Target, the DNA-directed RNA polymerase subunit Rpo11 from Thermoplasma acidophilum: MQRERTAESSLRVISKEKNSITVEMINYDNTLLRTLVEEILKDDQVDEARYYIKHPVIDNPQIYVRVKSGKPQSAIKRAVRKLSKLYEDLGTQFQKEFQRYESDHMIKAVE

Starting design, a 63-residue minibinder: SESKEEIIDQIAKKAERIKGSKDPEEVTRIAAEISDLMKEVGGFSEEEIQLRTLLMQLFYILN

The site on the target combined a largely hydrophobic helical surface (Leu32, Ile76, Val80, Leu83, Tyr87), strand residues (Ser10, Leu11, Val23, Met25) and more polar loops around Glu8 and Asp29. The starting design could not be placed reliably on the target. All structures were predicted and all effects came from comparing the modelled interfaces, with nothing measured.

The first candidate, Thr28Asp with Ile61His, was expected to be a stronger binder and became the current lead. Binder Asp28, in helix 2, hydrogen-bonded to target Ser10, and binder His61, in helix 3, lay against target Leu11. Either could have helped locate the binder along this strand.

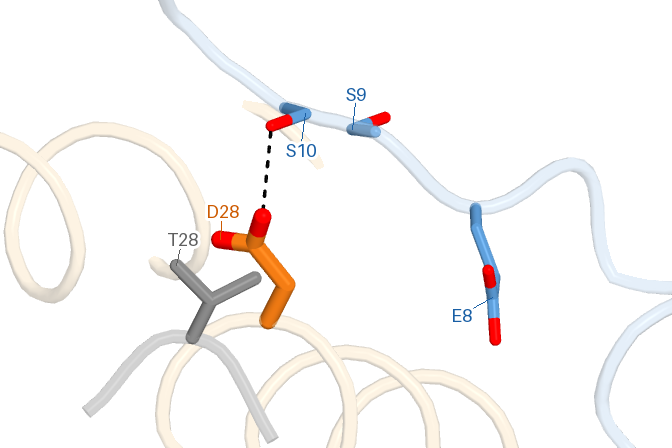
Thr28Asp beside target Glu8, Ser9 and Ser10, with the old side chain gray, the new one orange and target residues blue. Each close-up shows one of several predicted models, with close polar atoms joined by dashes; the text follows the consensus of the predictions, so the two can differ.

Glu5Lys with Leu55Lys was computed to be highly favorable, and both were kept. Binder position 5, in helix 1, made no consistent contact either way. In helix 3, Leu55 had touched target Lys77, Val80 and Arg81, whereas lysine retained only Val80. The binder shifted, bringing its Asp28 and Arg29 against target Glu8, so the gain may have reflected repositioning.

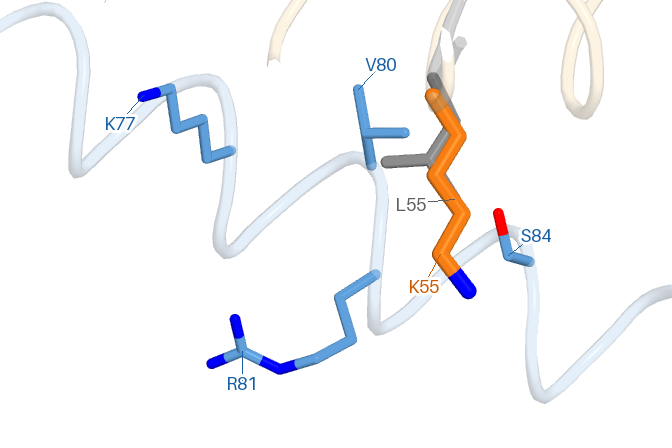
Leu55Lys with target Lys77, Val80, Arg81 and Ser84.

Ile8Glu with Leu51Ile left predicted binding about the same and was not adopted. Binder Ile51, in helix 3, preserved leucine's contacts with target Leu32, Leu83, Ser84 and Tyr87 and added Val80. Binder position 8 stayed off the interface.

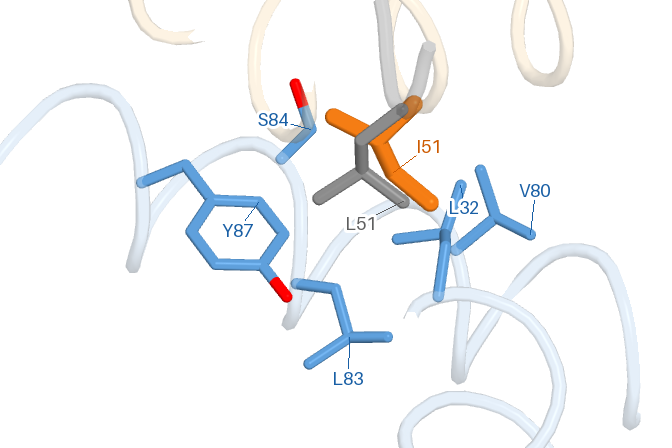
Leu51Ile among target Leu32, Val80, Leu83, Ser84 and Tyr87.

A candidate combining Glu2Met, Glu48Gln, Thr53Val and Asn63Pro was expected to bind more strongly and took the lead. Binder Gln48 remained against target Tyr87 and gained a hydrogen bond to target Gln95, a possible benefit of the neutral amide. The other binder positions changed little: 2 stayed clear, 53 grazed the target, and 63 kept its backbone hydrogen bond to target Gln73.

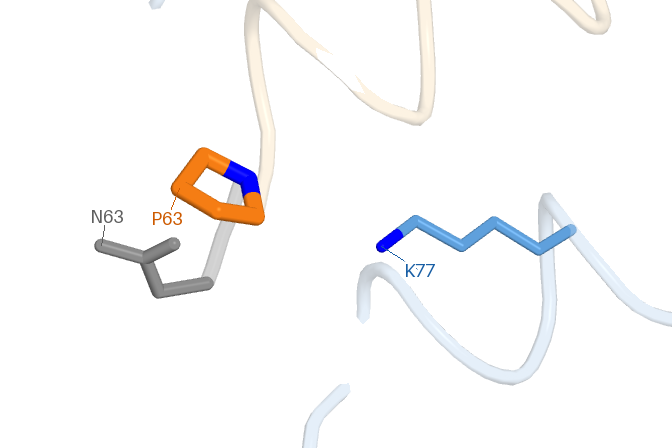
Asn63Pro near target Lys77.

Asp9Gly with Leu51Val was computed to be neutral and was set aside. Glycine removed a helix 1 hydrogen bond to target Tyr101, the smaller valine no longer reached target Leu83, and the binder moved. New contacts with target Glu8 may have compensated.

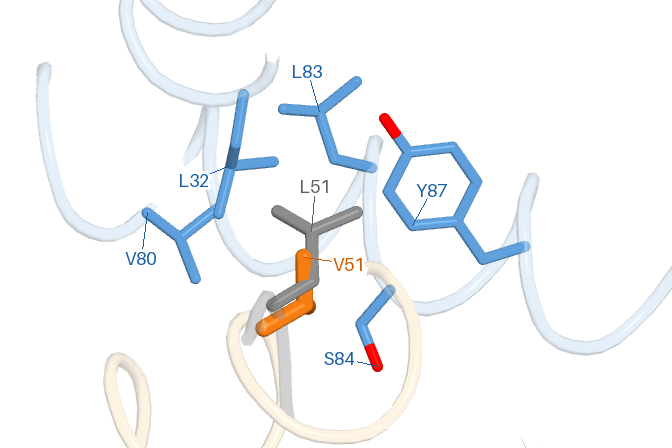
Leu51Val among target Leu32, Val80, Leu83, Ser84 and Tyr87.

Pairing Leu51Ile with Leu58Ala was computed to be slightly favorable, and both were carried forward. Isoleucine again reached target Val80. Alanine gave up most of the helix 3 leucine's packing against target Leu11, Ile76, Lys77 and Val80, but binder Leu62 picked up target Leu11 and Ile76, perhaps using the vacated space.

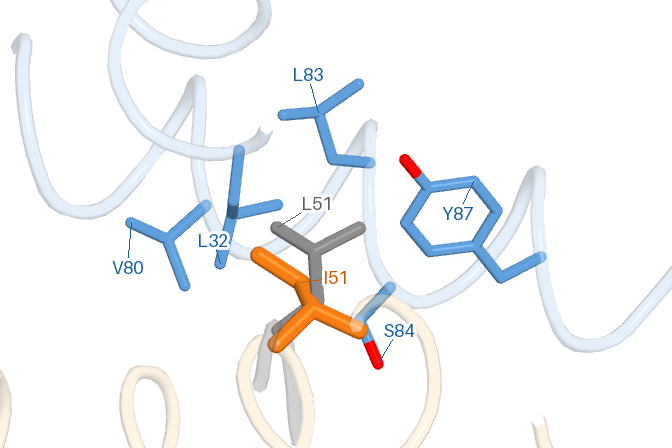
Leu51Ile with target Leu32, Val80, Leu83, Ser84 and Tyr87.

Ile8Met with Pro63Asn made no appreciable computed difference, so the current lead stood. Binder Met8 reached target Phe98 and Gln99 without evident benefit. Binder Asn63 kept the hydrogen bond to target Gln73, as suits an interaction made through the backbone.

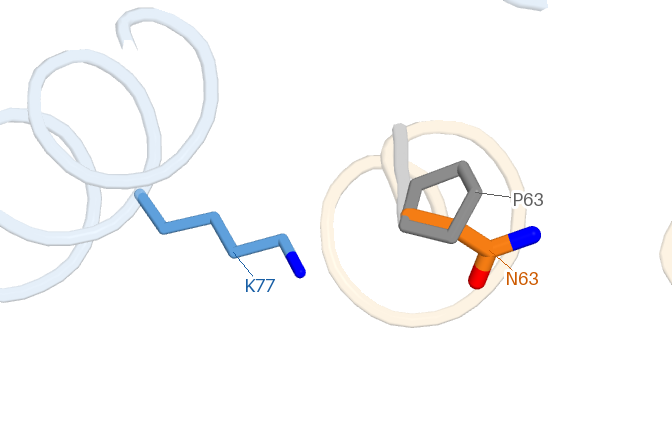
Pro63Asn near target Lys77.

The candidate with Gln50Glu and Pro63Asn was expected to be a weaker binder and was dropped. Binder Gln50, in helix 3, had hydrogen-bonded to the backbone of target Asn27 and Asp29. Glutamate lost the first bond and brought a negative charge close to that aspartate. Because Pro63Asn had just been tolerated in another pairing, the glutamate was the likelier cause.

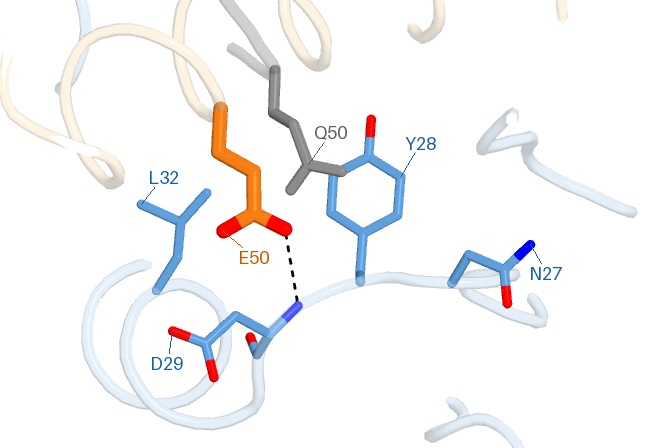
Gln50Glu with target Asn27, Tyr28, Asp29 and Leu32.

Predicted binding was essentially unchanged by Ile8Lys with Glu47Met, and neither was retained. In helix 3, methionine removed a negative charge near target Asp29 and extended packing from target Tyr87 to Thr31, Leu32 and Thr35. Binder Lys8 met target Phe98, while binder Asp36 lost its hydrogen bonds to target Thr6. The added packing brought no net gain.

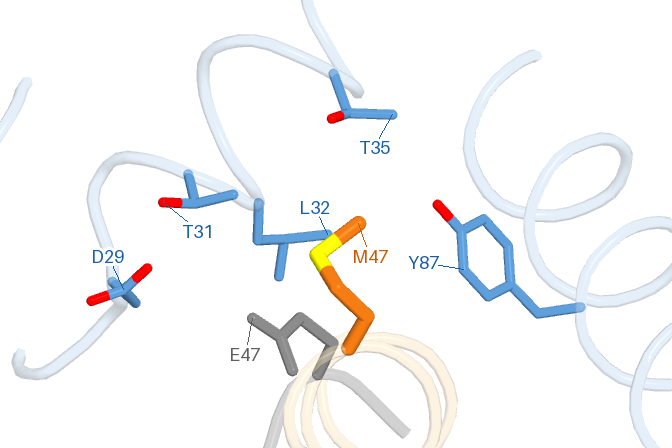
Glu47Met with target Asp29, Thr31, Leu32, Thr35 and Tyr87.

Together, Lys4Leu, Asp28Tyr, Arg29Asn and Leu62His were computed to be highly unfavorable and were rejected. The binder no longer had a dependable placement. Its Asp28 had hydrogen-bonded to target Ser10, and its Leu62 had nestled against target Leu11, Val23, Gln73 and Ile76. A bulky ring at the first position and a polar one at the second plausibly disrupted these anchors, whereas binder Lys4 and Arg29 had little contact to lose.

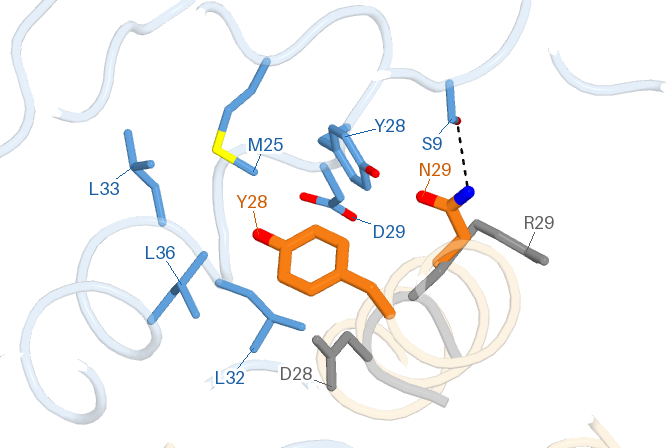
Asp28Tyr and Arg29Asn, with the old binder laid onto the new pose, near target Ser9, Met25, Tyr28, Asp29 and Leu32.

Ile8Glu with Glu16Arg, both in helix 1, was expected to bind about as well as the current lead, which remained in place. Binder Glu8 gained contact with target Gln95 and a hydrogen bond to target Gln99, while binder position 16 stayed unengaged. Reduced packing on target Val80 may have offset the additions.

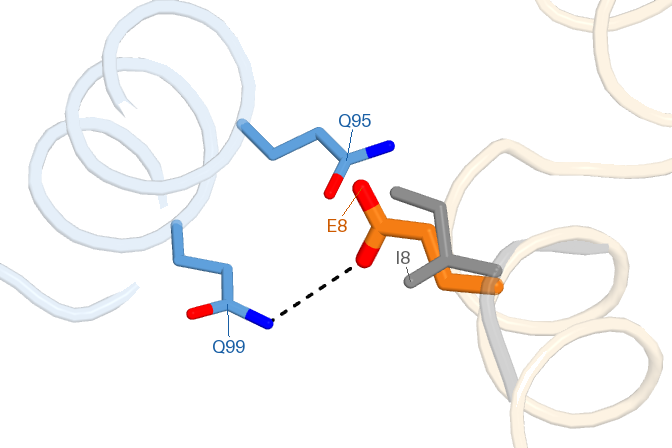
Ile8Glu, with the old binder laid onto the new pose, beside target Gln95 and Gln99.

Asp36Gln, Gln50Ile and His61Met gave a candidate expected to be a much weaker binder, and it was discarded. Binder Gln36, in helix 2, lost the aspartate's hold on target Thr6. Binder Ile50 touched target Tyr28 and Leu32, and binder Met61 still touched target Leu11, but the hydrogen bonds to the backbone of target Asn27, Asp29 and Leu11 disappeared. Packing apparently could not substitute for these polar contacts, although no replacement was isolated.

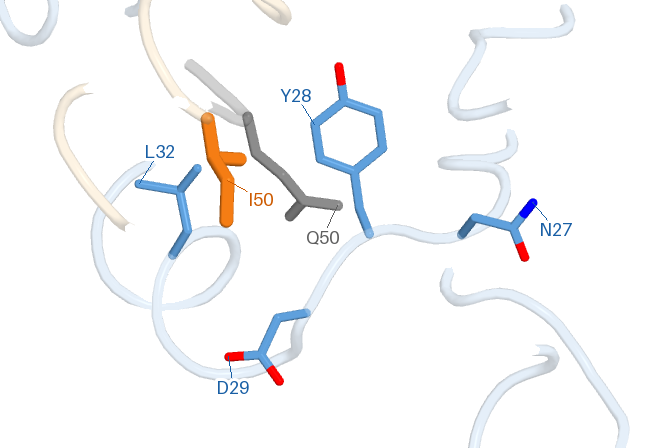
Gln50Ile with target Asn27, Tyr28, Asp29 and Leu32.

Arg29Lys with Pro63Ser was computed to be neutral and was not kept. Binder Lys29 hydrogen-bonded to target Glu8, and binder Ser63 to target Lys16 and Gln73. Both used their backbones, which probably explains the tolerance.

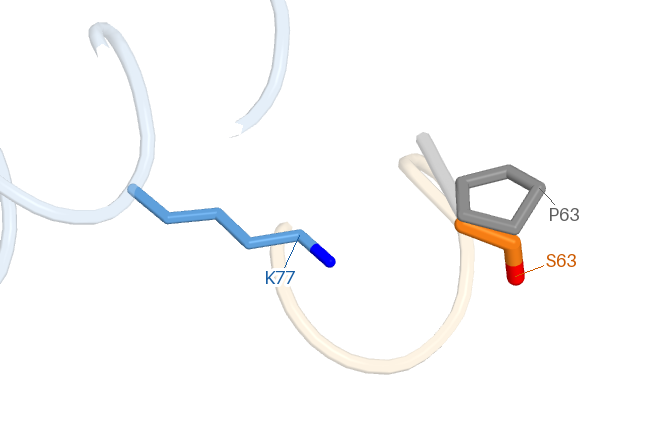
Pro63Ser near target Lys77.

Ile8Glu with Ser35Met had little computed effect, leaving the current lead unchanged. Binder position 8 made no lasting contact. In helix 2, Ser35 had rested against target Thr6, whereas methionine only brushed target Ser9. Binder Asp36 and Lys39 also lost their hydrogen bonds to target Thr6, suggesting that these were dispensable.

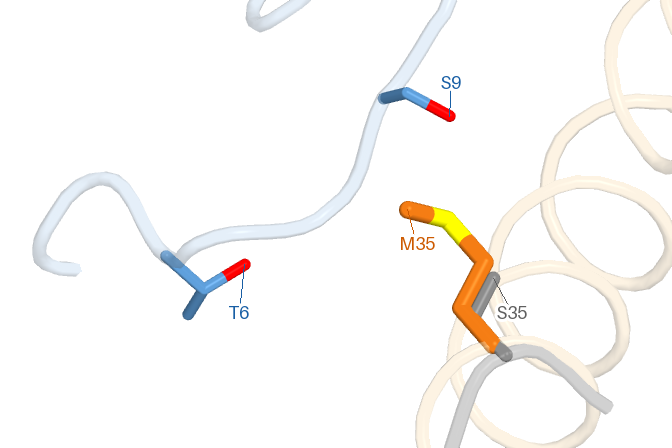
Ser35Met beside target Thr6 and Ser9.

The combination of Asp9Glu, Ala32Ser and Ser35Met was computed to be strongly unfavorable and was abandoned. Binder position 9 stayed off the interface, Ser32 touched target Glu8 as alanine had, and binder Met35 behaved as before. Binder Asp28 lost its packing against target Ser10, possibly disturbed by the new hydroxyl one helical turn away, but the contacts did not explain so large a decline.

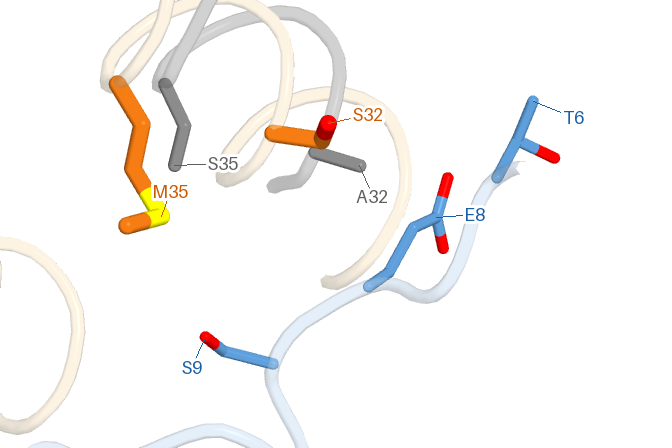
Ala32Ser and Ser35Met with target Thr6, Glu8 and Ser9.

With Lys19Gln, Glu47Met and Phe59Pro, the design was expected to be a stronger binder, and all three were adopted. Binder Met47 again replaced a charge near target Asp29 with packing against target Thr31, Leu32 and Thr35, while keeping Tyr87. Before and after, binder position 19 was unengaged and position 59 only skimmed target Lys77. Since the same methionine contacts had appeared in a neutral candidate, they could not be given sole credit.

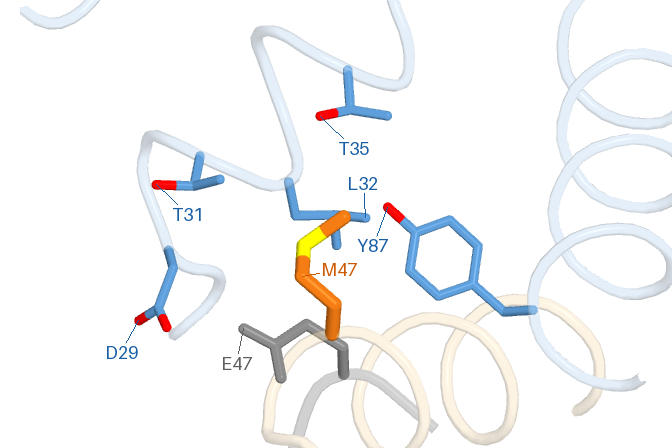
Glu47Met among target Asp29, Thr31, Leu32, Thr35 and Tyr87.

This candidate was the best overall, with a confidently modelled interface and far stronger predicted binding than the start: SMSKKEIIDQIAKKAERIQGSKDPEEVDRIAAEISDLMKEVGGFSEMQIQIRVLKMQAPYHLP

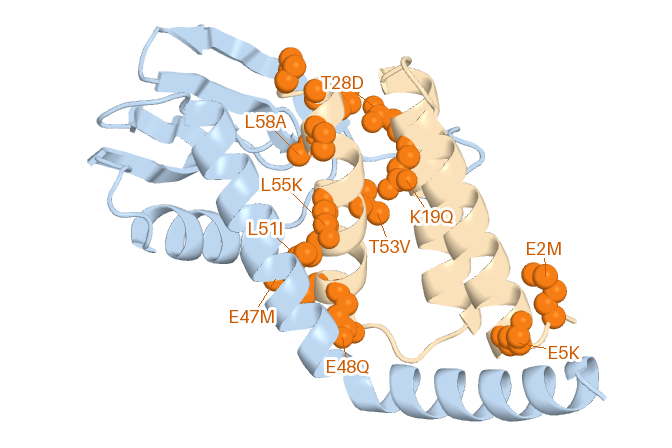
The whole final complex, with the target pale blue, the binder pale orange and side chains that differ from the start as orange spheres.

The predictions favored a binder that laid hydrophobic side chains along helix 3 and the following loop. Binder Met47 and Ile51 covered target Leu32 and Tyr87, with leucine or valine also tolerated at 51. Binder Leu54 and Leu62 covered the patch around target Leu11, Ile76 and Val80. The favored polar side chains were hydrogen-bond partners: binder Asp28 for target Ser10, binder His61 for the backbone of target Leu11, and a neutral binder Gln50 for target Asp29. Binder Lys55 accompanied the largest computed gain, and Gln48 a more modest one.

Because replacements always came in groups, the cautions are inferences. The predictions disfavored candidates with an acid at binder position 50, nonpolar residues at 50 and 61, rings in place of Asp28 and Leu62, or serine in place of Ala32. Extra contacts from helix 1, and side-chain swaps where only the backbone bonded, offered little predicted benefit.